Q: The target is an NADPH-dependent FMN reductase from Acidimicrobiales.

Target sequence: MHTLKITAIVGSLRSESVNGAVARAAIEVGSSHAEIELFSVADVPLYNGDIEQVALPAAVQALHDSVGAADGVLLFSPEYNGSFPAVTKNAIDWLSRPPRGWEGTPISMVVTTPGVRAGASLRTHFEAIMAFQPVRLFPSLGIGTCGEKITDGELSDAVARAELGNFVASFADFCR

Starting minibinder: VDLEETPAEERFLSALGLDEKTKEELEILLAAWERQYDLNFVKNPGGSKTIERYYAKAIIRIKQALAQ

Backbone model:
């Protein structure tokens, strides 16, 4: 049995992101189930069909290569205005285009927010738009009231860490 | 196996979080999961029976939630 490889995409460019903290926690609590590797979208330009028509930017090709080599993809994202941050949606927009490195790949999302609804609006929007993609969709996870759960830039809450570990285990099973 | 929910199926169905959803959100999700089923198993026959069962059960659970 080979080690499952999961590409994790963090939907924030901020150096001290709550969603980055949750992604780091997922690497730790999920390590017995999968090797989760962060892919930086910092160099991925805004989607532009004129750019695509000429040649894929190197960062876009690297994004496709990472997801294409992975057994699964997890997005770690905040909820902005009931929906995706621009950087998260931009990665999705590029990945939906040729070469479609994520075709046939399991995909899901972890949404971390300060609100009690735990990103329900973004999670619903994610599932609705991903329904059109040639991926294997897995239900998303929401981590709400995140202000109580982050200490010194790390996910510290024991219940949230257990939920995240169970989610990664479940997603890894789905990927096999 | 065929008649029992595995632990993986139970985790998949639980992750849907249906109790957290409004009626409007459930209607959106029903359409989404029906489309995923269509893409993976109707338009592309020969897909995984295990995954097909996950999606079919998800659709049933969403319909049940809407009926309440």
């Amino acid at each position: 049995m080979h080690t499952l490889k999961i590409t994790a995409i963090v939907g924030s460019l901020r150096s001290e992101s709550v969603n980055g903290a949750v992604a780091r926690a997922a690497i730790e609590v999920g390590s017995s189930h999968a090797e989760i590797e962060l892919f930086s979208v910092a160099d991925v330009p805004l989607y532009n069909g004129d750019i695509e028509q000429v040649a894929l930017p190197a960062a876009v090709q690297a994004l496709h290569d990472s997801v294409g080599a992975a057994d699964g993809v997890l997005l770690f994202s905040p909820e902005y205005n009931g929906s995706f941050p621009a950087v998260t949606k931009n990665a999705i927009d590029w990945l939906s285009r040729p070469p479609r490195g994520w075709e046939g790949t399991p995909i899901s999302m972890v949404v971390t927010t300060p609100g009690v609804r735990a990103g329900a609006s973004l999670r619903t929007h994610f599932e609705a738009i991903m329904a059109f993609q040639p991926v294997r969709l897995f239900p998303s996870l929401g981590i709400g009231t995140c202000g109580e759960k982050i200490t010194d830039g790390e996910l510290s809450d024991a219940v949230a860490r257990a939920e995240l570990g169970n989610f990664v285990a479940s997603f890894a099973d789905f990927c096999r | 196996v065929d008649l029992e929910e595995t632990p993986a199926e139970e985790r998949f169905l639980s992750a849907l979080g249906l109790d957290e959803k409004t009626k409007e959100e459930l209607e959106i999700l029903l359409a989404a999961w029906e489309r995923q089923y269509d893409l993976n198993f109707v338009k592309n026959p020969g897909g995984s029976k295990t995954i097909e069962r996950y999606y079919a059960k998800a659709i049933i659970r969403i319909k049940q939630a809407l009926a309440q």

A: All structures and binding changes here are computed predictions, unconfirmed by measurement.

Q: How would changing the binder's E to L at position 25 and I to L at position 51 affect the predicted interaction?

A: It would weaken it greatly. In helix 2, E25 forms a salt bridge with the target's R117, which leucine cannot do. In helix 3, I51 rests against the target's R136 and F174. The variant has no reliable modelled placement, and either change could be responsible. The starting design stays.

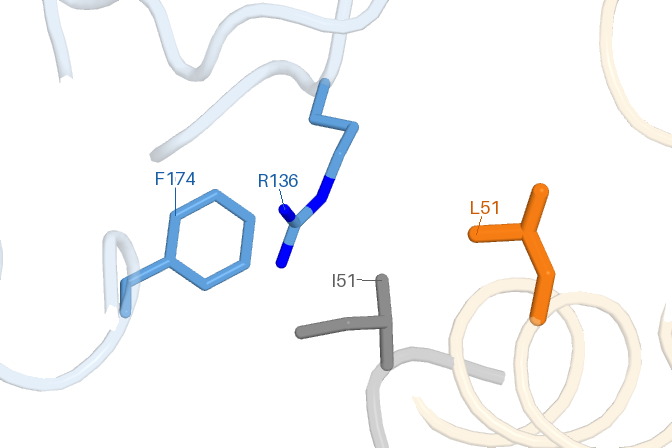
I to L at position 51 near target R136 and F174, overlaid on the earlier design's pose, with the old side chain gray, the new orange and target residues blue. The close-ups each come from a single predicted structure, whose polar contacts are dashed; the discussion ignores those that don't recur across predictions.

Q: Is predicted binding preserved, improved or reduced following E to Y at position 20 and K to F at position 21?

A: Improved. In this loop, Y20 trades a salt bridge with the target's R123 for contact with its R117 and A118, including a backbone hydrogen bond. K21 holds a positive charge near R123, whereas F21 lies against that arginine and the target's A120. Relieving repulsion plausibly helps, though the changes come together. Both carry forward.

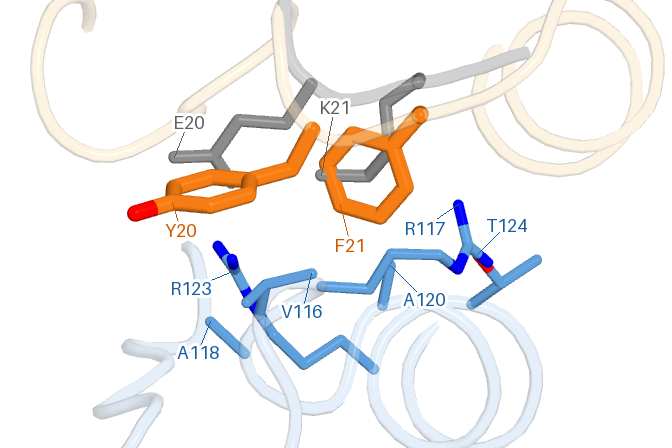
E to Y at position 20 and K to F at position 21, with target R117, A118, A120 and R123.

Q: Would you expect L to K at position 29 to loosen the binder's hold?

A: No, the predicted hold tightens. L29, in helix 2, touches the target's T124 and E127. Lysine keeps a greasy stem against E127 and adds a salt bridge to it, which likely explains the gain. The binder's A32 and W33 also settle against E127. This becomes the best design so far.

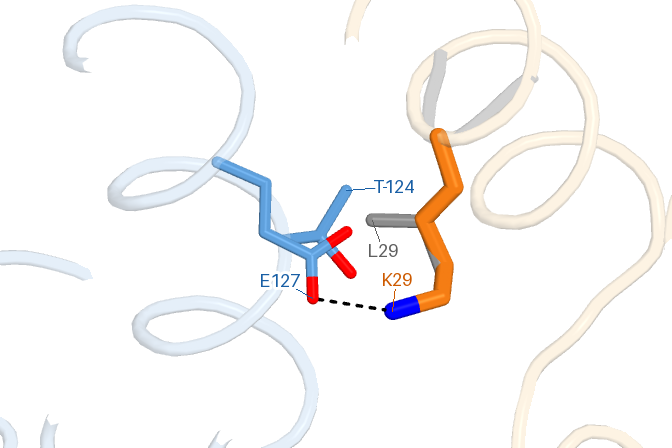
L to K at position 29, with target T124 and E127.

Q: Is the variant with F to L at position 12 and N to Q at position 40 a stronger binder?

A: No, it is predicted to be much weaker, and is dropped. F12, in helix 1, covers the target's F138, P139 and F174, while the smaller leucine reaches only F138. In helix 2, the longer Q40 leans on the target's R136 and loses N40's hydrogen bond to the V135 backbone. Either loss could matter.

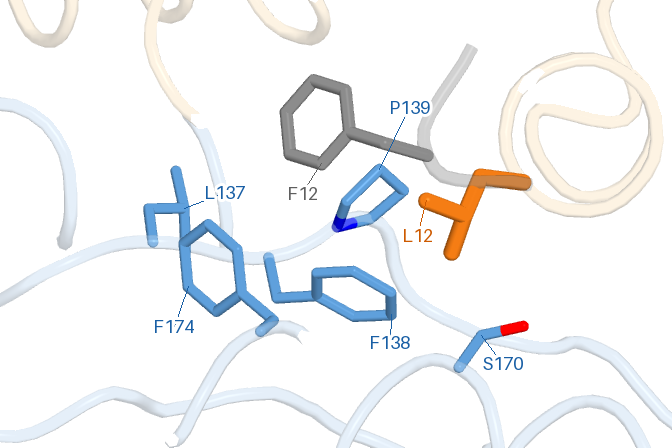
F to L at position 12, with target F138, P139 and F174.

Q: Are Y to L at position 20 and R to K at position 35 bad news for binding?

A: Yes, predicted binding suffers, so neither is kept. Y20 now hydrogen-bonds to the target's backbone from V116 to A118, a stretch that leucine only grazes. K35, in helix 2, meets the target's A131 and F132 just as arginine does. The visible loss is mainly at position 20, but that doesn't clear the lysine.

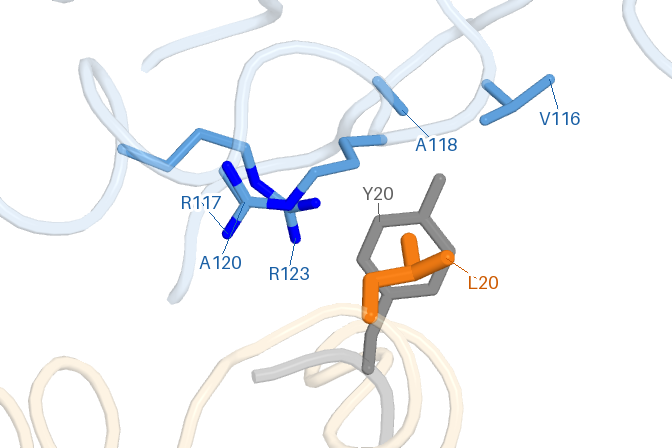
Y to L at position 20, with target V116, R117, A118 and A120.

Q: After K to L at position 29 and R to K at position 35, does the binder attach better?

A: No, it is predicted to attach less well. L29 regains the target's T124 but gives up the salt bridge to E127, and the binder's A32 and W33 lose their packing there. K35 again keeps arginine's partners. Undoing the earlier gain at position 29 could account for this, and the best design so far stands.

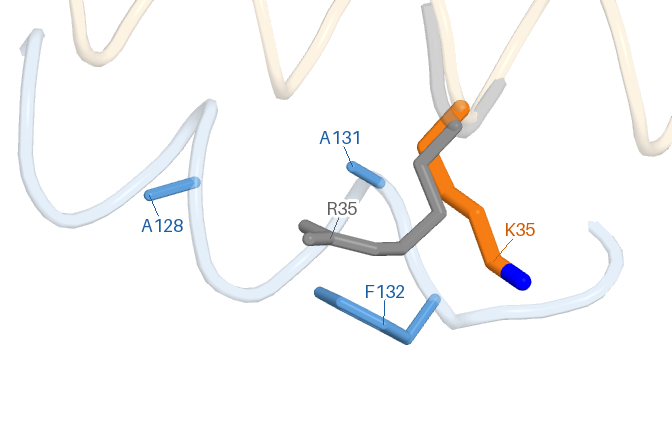
R to K at position 35, with target A131 and F132.

Q: How would L to I at position 39 change the predicted interaction?

A: It likely wouldn't change it. In the best design so far, L39 of helix 2 only skims the target. Isoleucine sits against the target's F132, but the binder's Y20 loses packing with R117 and A118, perhaps cancelling the benefit. The change is not adopted.

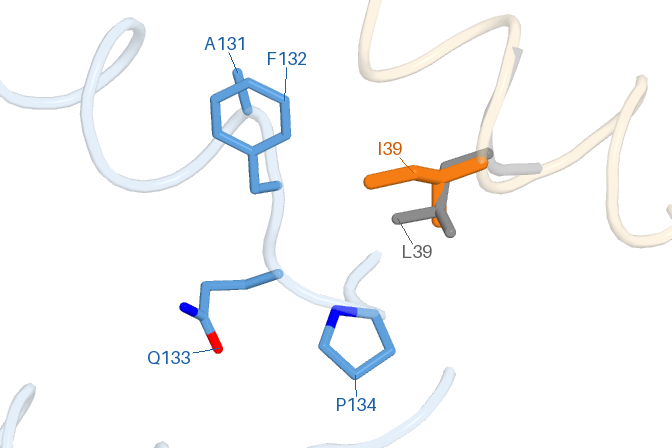
L to I at position 39, with target A131, F132, Q133 and P134.

Q: Is predicted binding preserved, improved or reduced following L to I at position 39 with S to A at position 48?

A: Preserved. I39 again meets the target's F132 while the binder's Y20 loses packing. S48, in a loop, only brushes the target's R136, and alanine makes no lasting contact, so the hydroxyl seems dispensable. Neither change is kept.

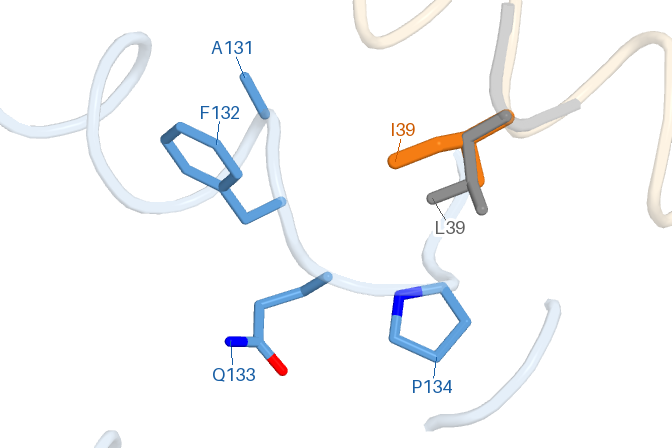
L to I at position 39, with target F132 and its neighbours.

Q: Would you expect Y to E at position 20 with L to I at position 39 to loosen the hold?

A: No, it tightens in the prediction. E20 gives up tyrosine's backbone bonds and restores the salt bridge to the target's R123, while I39 meets F132. Since isoleucine alone is neutral, glutamate probably supplies the gain, at least in this combination. That also suggests F21 drove the earlier improvement in this loop. Both changes carry forward.

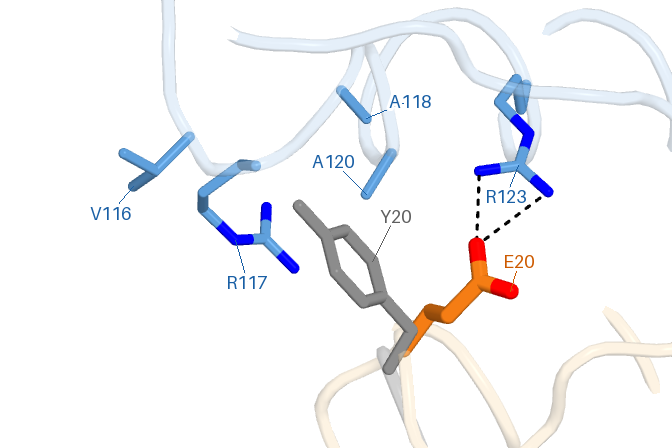
Y to E at position 20, with target R117, A120 and R123.

Q: Is the variant with F to Y at position 21 and Y to F at position 55 a stronger binder?

A: No, it is a weaker one by prediction, and is set aside. Y21 stays on the target's A120 but swaps packing against R123 for a hydrogen bond. In helix 3, F55 keeps the target's F174 but lacks the hydroxyl that bonds to the L137 backbone. A hydroxyl gained in one place apparently doesn't repay one lost elsewhere.

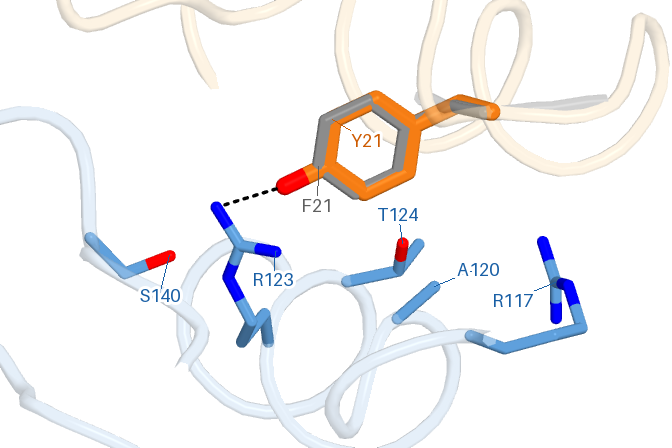
F to Y at position 21, with target A120 and R123.

Q: Do F to W at position 12 and L to Y at position 16 spell trouble for binding?

A: Yes, predicted binding suffers badly, and both are dropped. W12 keeps the target's F138 and F174 but exchanges P139 for S170. Y16 touches P139 as leucine does. The binder's R11 and A15 lose packing, suggesting that the larger rings crowd helix 1 out of place.

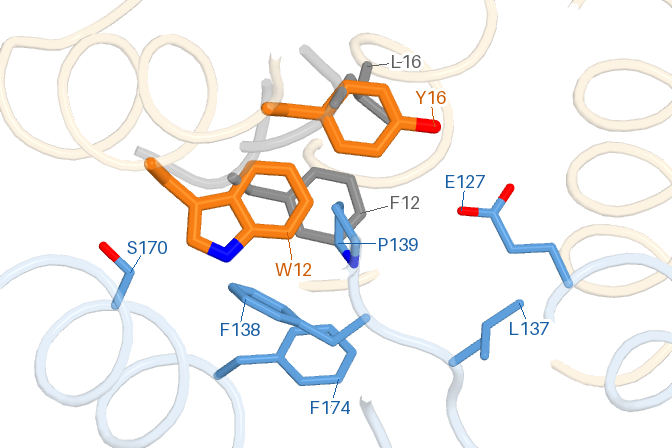
F to W at position 12 and L to Y at position 16, with target F138, P139, S170 and F174.

Q: After R to H at position 11 and F to M at position 12, does the binder attach better?

A: No, less well in the model, so neither stays. H11, in helix 1, bonds to the backbone of the target's N166 but forfeits arginine's salt bridge with D173. M12 reaches the target's F138, D173 and F174 but misses P139, and the binder's W33 loses several contacts. The lost charge pair and the lost ring may both contribute.

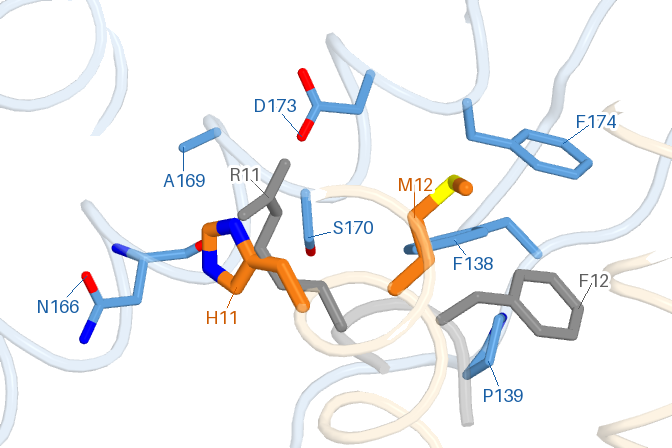
R to H at position 11 and F to M at position 12, with target F138, N166, D173 and F174.

Q: How would I to L at position 28 and Y to H at position 55 change the predicted interaction?

A: They would weaken it, and are not kept. L28, in helix 2, still touches the target's T124, and H55 retains both F174 and the bond to the L137 backbone. The binder's Q36 loses a bond to the A131 backbone, but otherwise the contacts explain little.

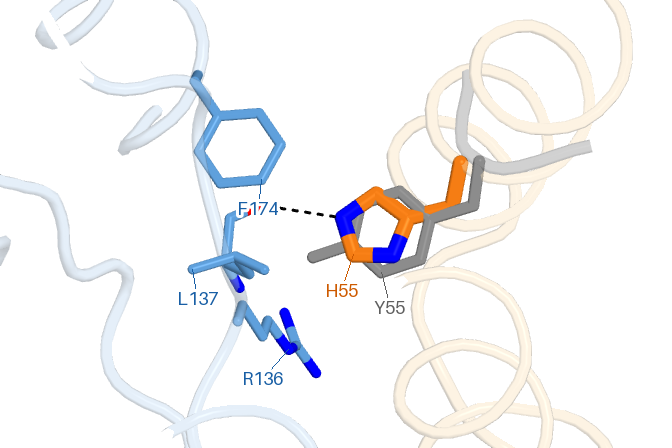
Y to H at position 55, with target L137 and F174.

Q: Is predicted binding preserved, improved or reduced following A to G at position 32 and Q to R at position 36?

A: Sharply reduced, so both are discarded. In helix 2, Q36 hydrogen-bonds to the target's backbone at M130, A131, Q133 and L137. Arginine replaces that network with a bond to the E127 backbone. G32 loses alanine's contact with E127 and may destabilize the helix. The binder's W33 and N40 shed contacts too, suggesting a wider disturbance.

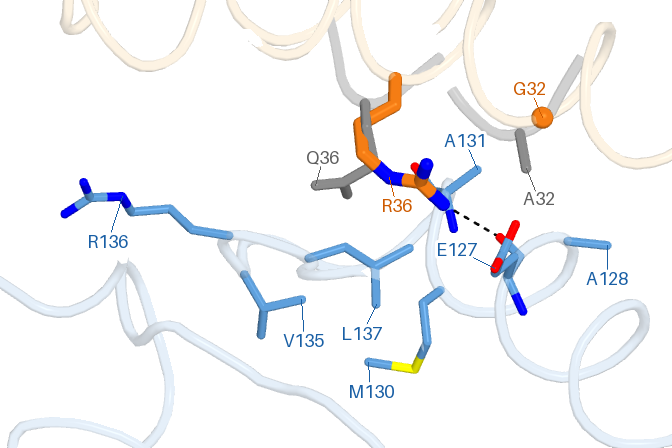
A to G at position 32 and Q to R at position 36, with target E127, M130, A131 and L137.

Q: Would you expect L to M at position 16 and I to T at position 39 to loosen the hold?

A: Yes, it is predicted to loosen, and neither is kept. M16 preserves the contact with the target's P139, while the smaller, polar T39 loses F132. However, leucine at position 39 also makes little contact at no evident cost, so methionine may be at least partly responsible.

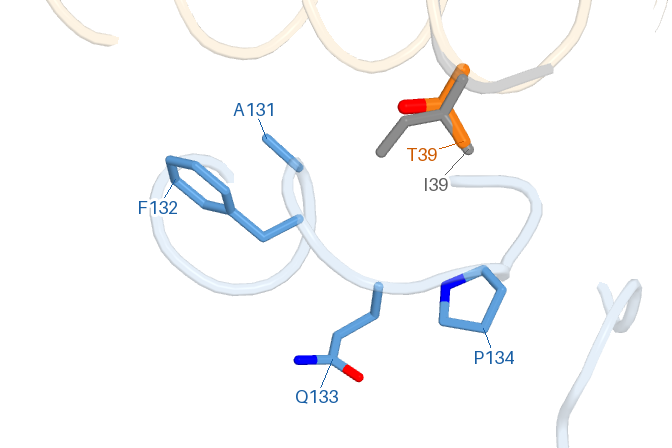
I to T at position 39, with target A131 and F132.

Q: Is the variant with F to E at position 12 and F to M at position 21 a stronger binder?

A: No, it is predicted to be far weaker and is dropped. It has no dependable modelled placement. Glutamate would put a charge against the target's hydrophobic F138, P139 and F174, a likely penalty, while methionine removes the ring beside A120 and R123. Their effects can't be separated.

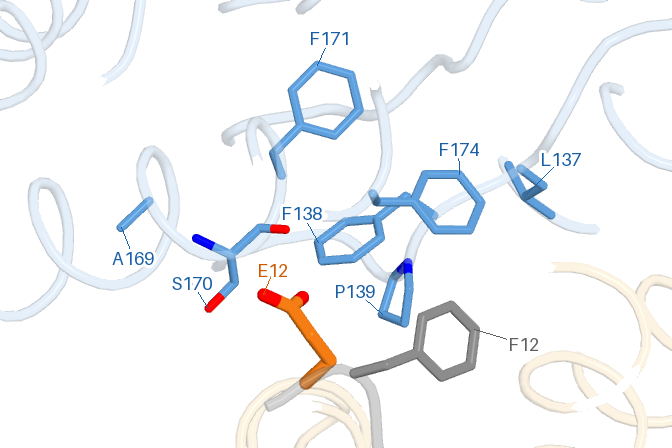
F to E at position 12 near target F138, P139 and F174, overlaid on the earlier design's pose.

Q: Is K to Y at position 29 bad news for binding?

A: Yes, predicted binding falls steeply, so lysine stays. Tyrosine still touches the target's E127 but cannot form the salt bridge, and a new contact between the binder's I28 and the target's A128 doesn't compensate. As with leucine, the missing charge probably matters, though the contacts don't explain so large a drop.

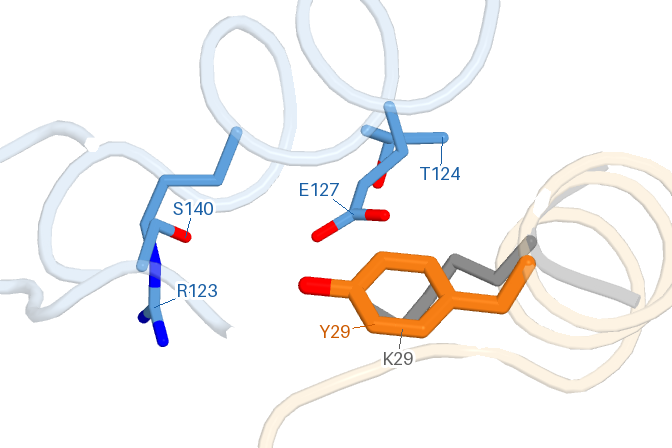
K to Y at position 29, with target T124 and E127.

Q: After Q to Y at position 36, does the binder attach better?

A: No, it is expected to attach less well, so glutamine stays. Tyrosine touches the target's A131 and V135 and bonds to the V135 backbone, but loses glutamine's network. The binder's A32 and W33 also lose packing. A compact amide, able to donate and accept hydrogen bonds, seems to suit this spot better than a ring.

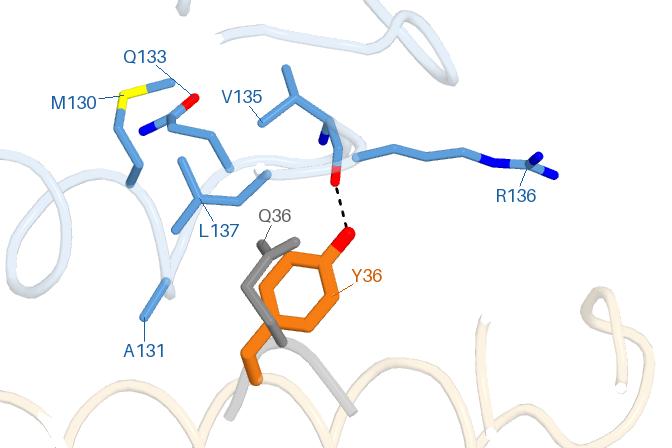
Q to Y at position 36, with target M130, A131, V135 and L137.

Q: Which design is best overall?

A: The one with K to F at position 21, L to K at position 29 and L to I at position 39, with position 20 back at glutamate. It is predicted to bind far better than the start, with a confidently modelled interface.

Final sequence: VDLEETPAEERFLSALGLDEFTKEELEIKLAAWERQYDINFVKNPGGSKTIERYYAKAIIRIKQALAQ

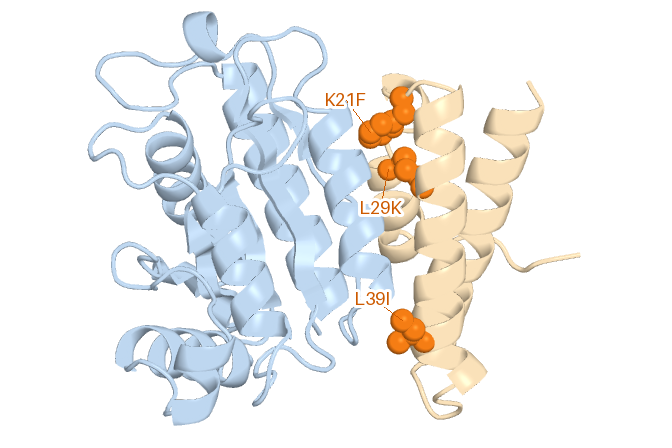
The final complex, with the target pale blue, the binder pale orange and side chains that differ from the start as orange spheres.

Q: What does this target want from a binder?

A: The predictions favor charges matched to the target's. The clearest case is binder K29 opposite E127, alongside E20 opposite R123, E25 opposite R117 and R11 opposite D173. Position 21 appears to prefer phenylalanine to a positive charge beside the target's R123.

They also favor a close fit over the target's F138, P139 and F174, supplied by binder F12 with A15, L16, W33, I51, Y54 and Y55. Every variant replacing F12 fares worse, although each includes a second change. The target's exposed backbone from M130 to L137 suits the hydrogen-bonding side chains of binder Q36, N40 and Y55. Position 39 accepts leucine or isoleucine, and position 48 serine or alanine.

The predictions argue against removing the charge at position 29, putting bulky residues at position 36, and shrinking, enlarging or charging the side chain at position 12.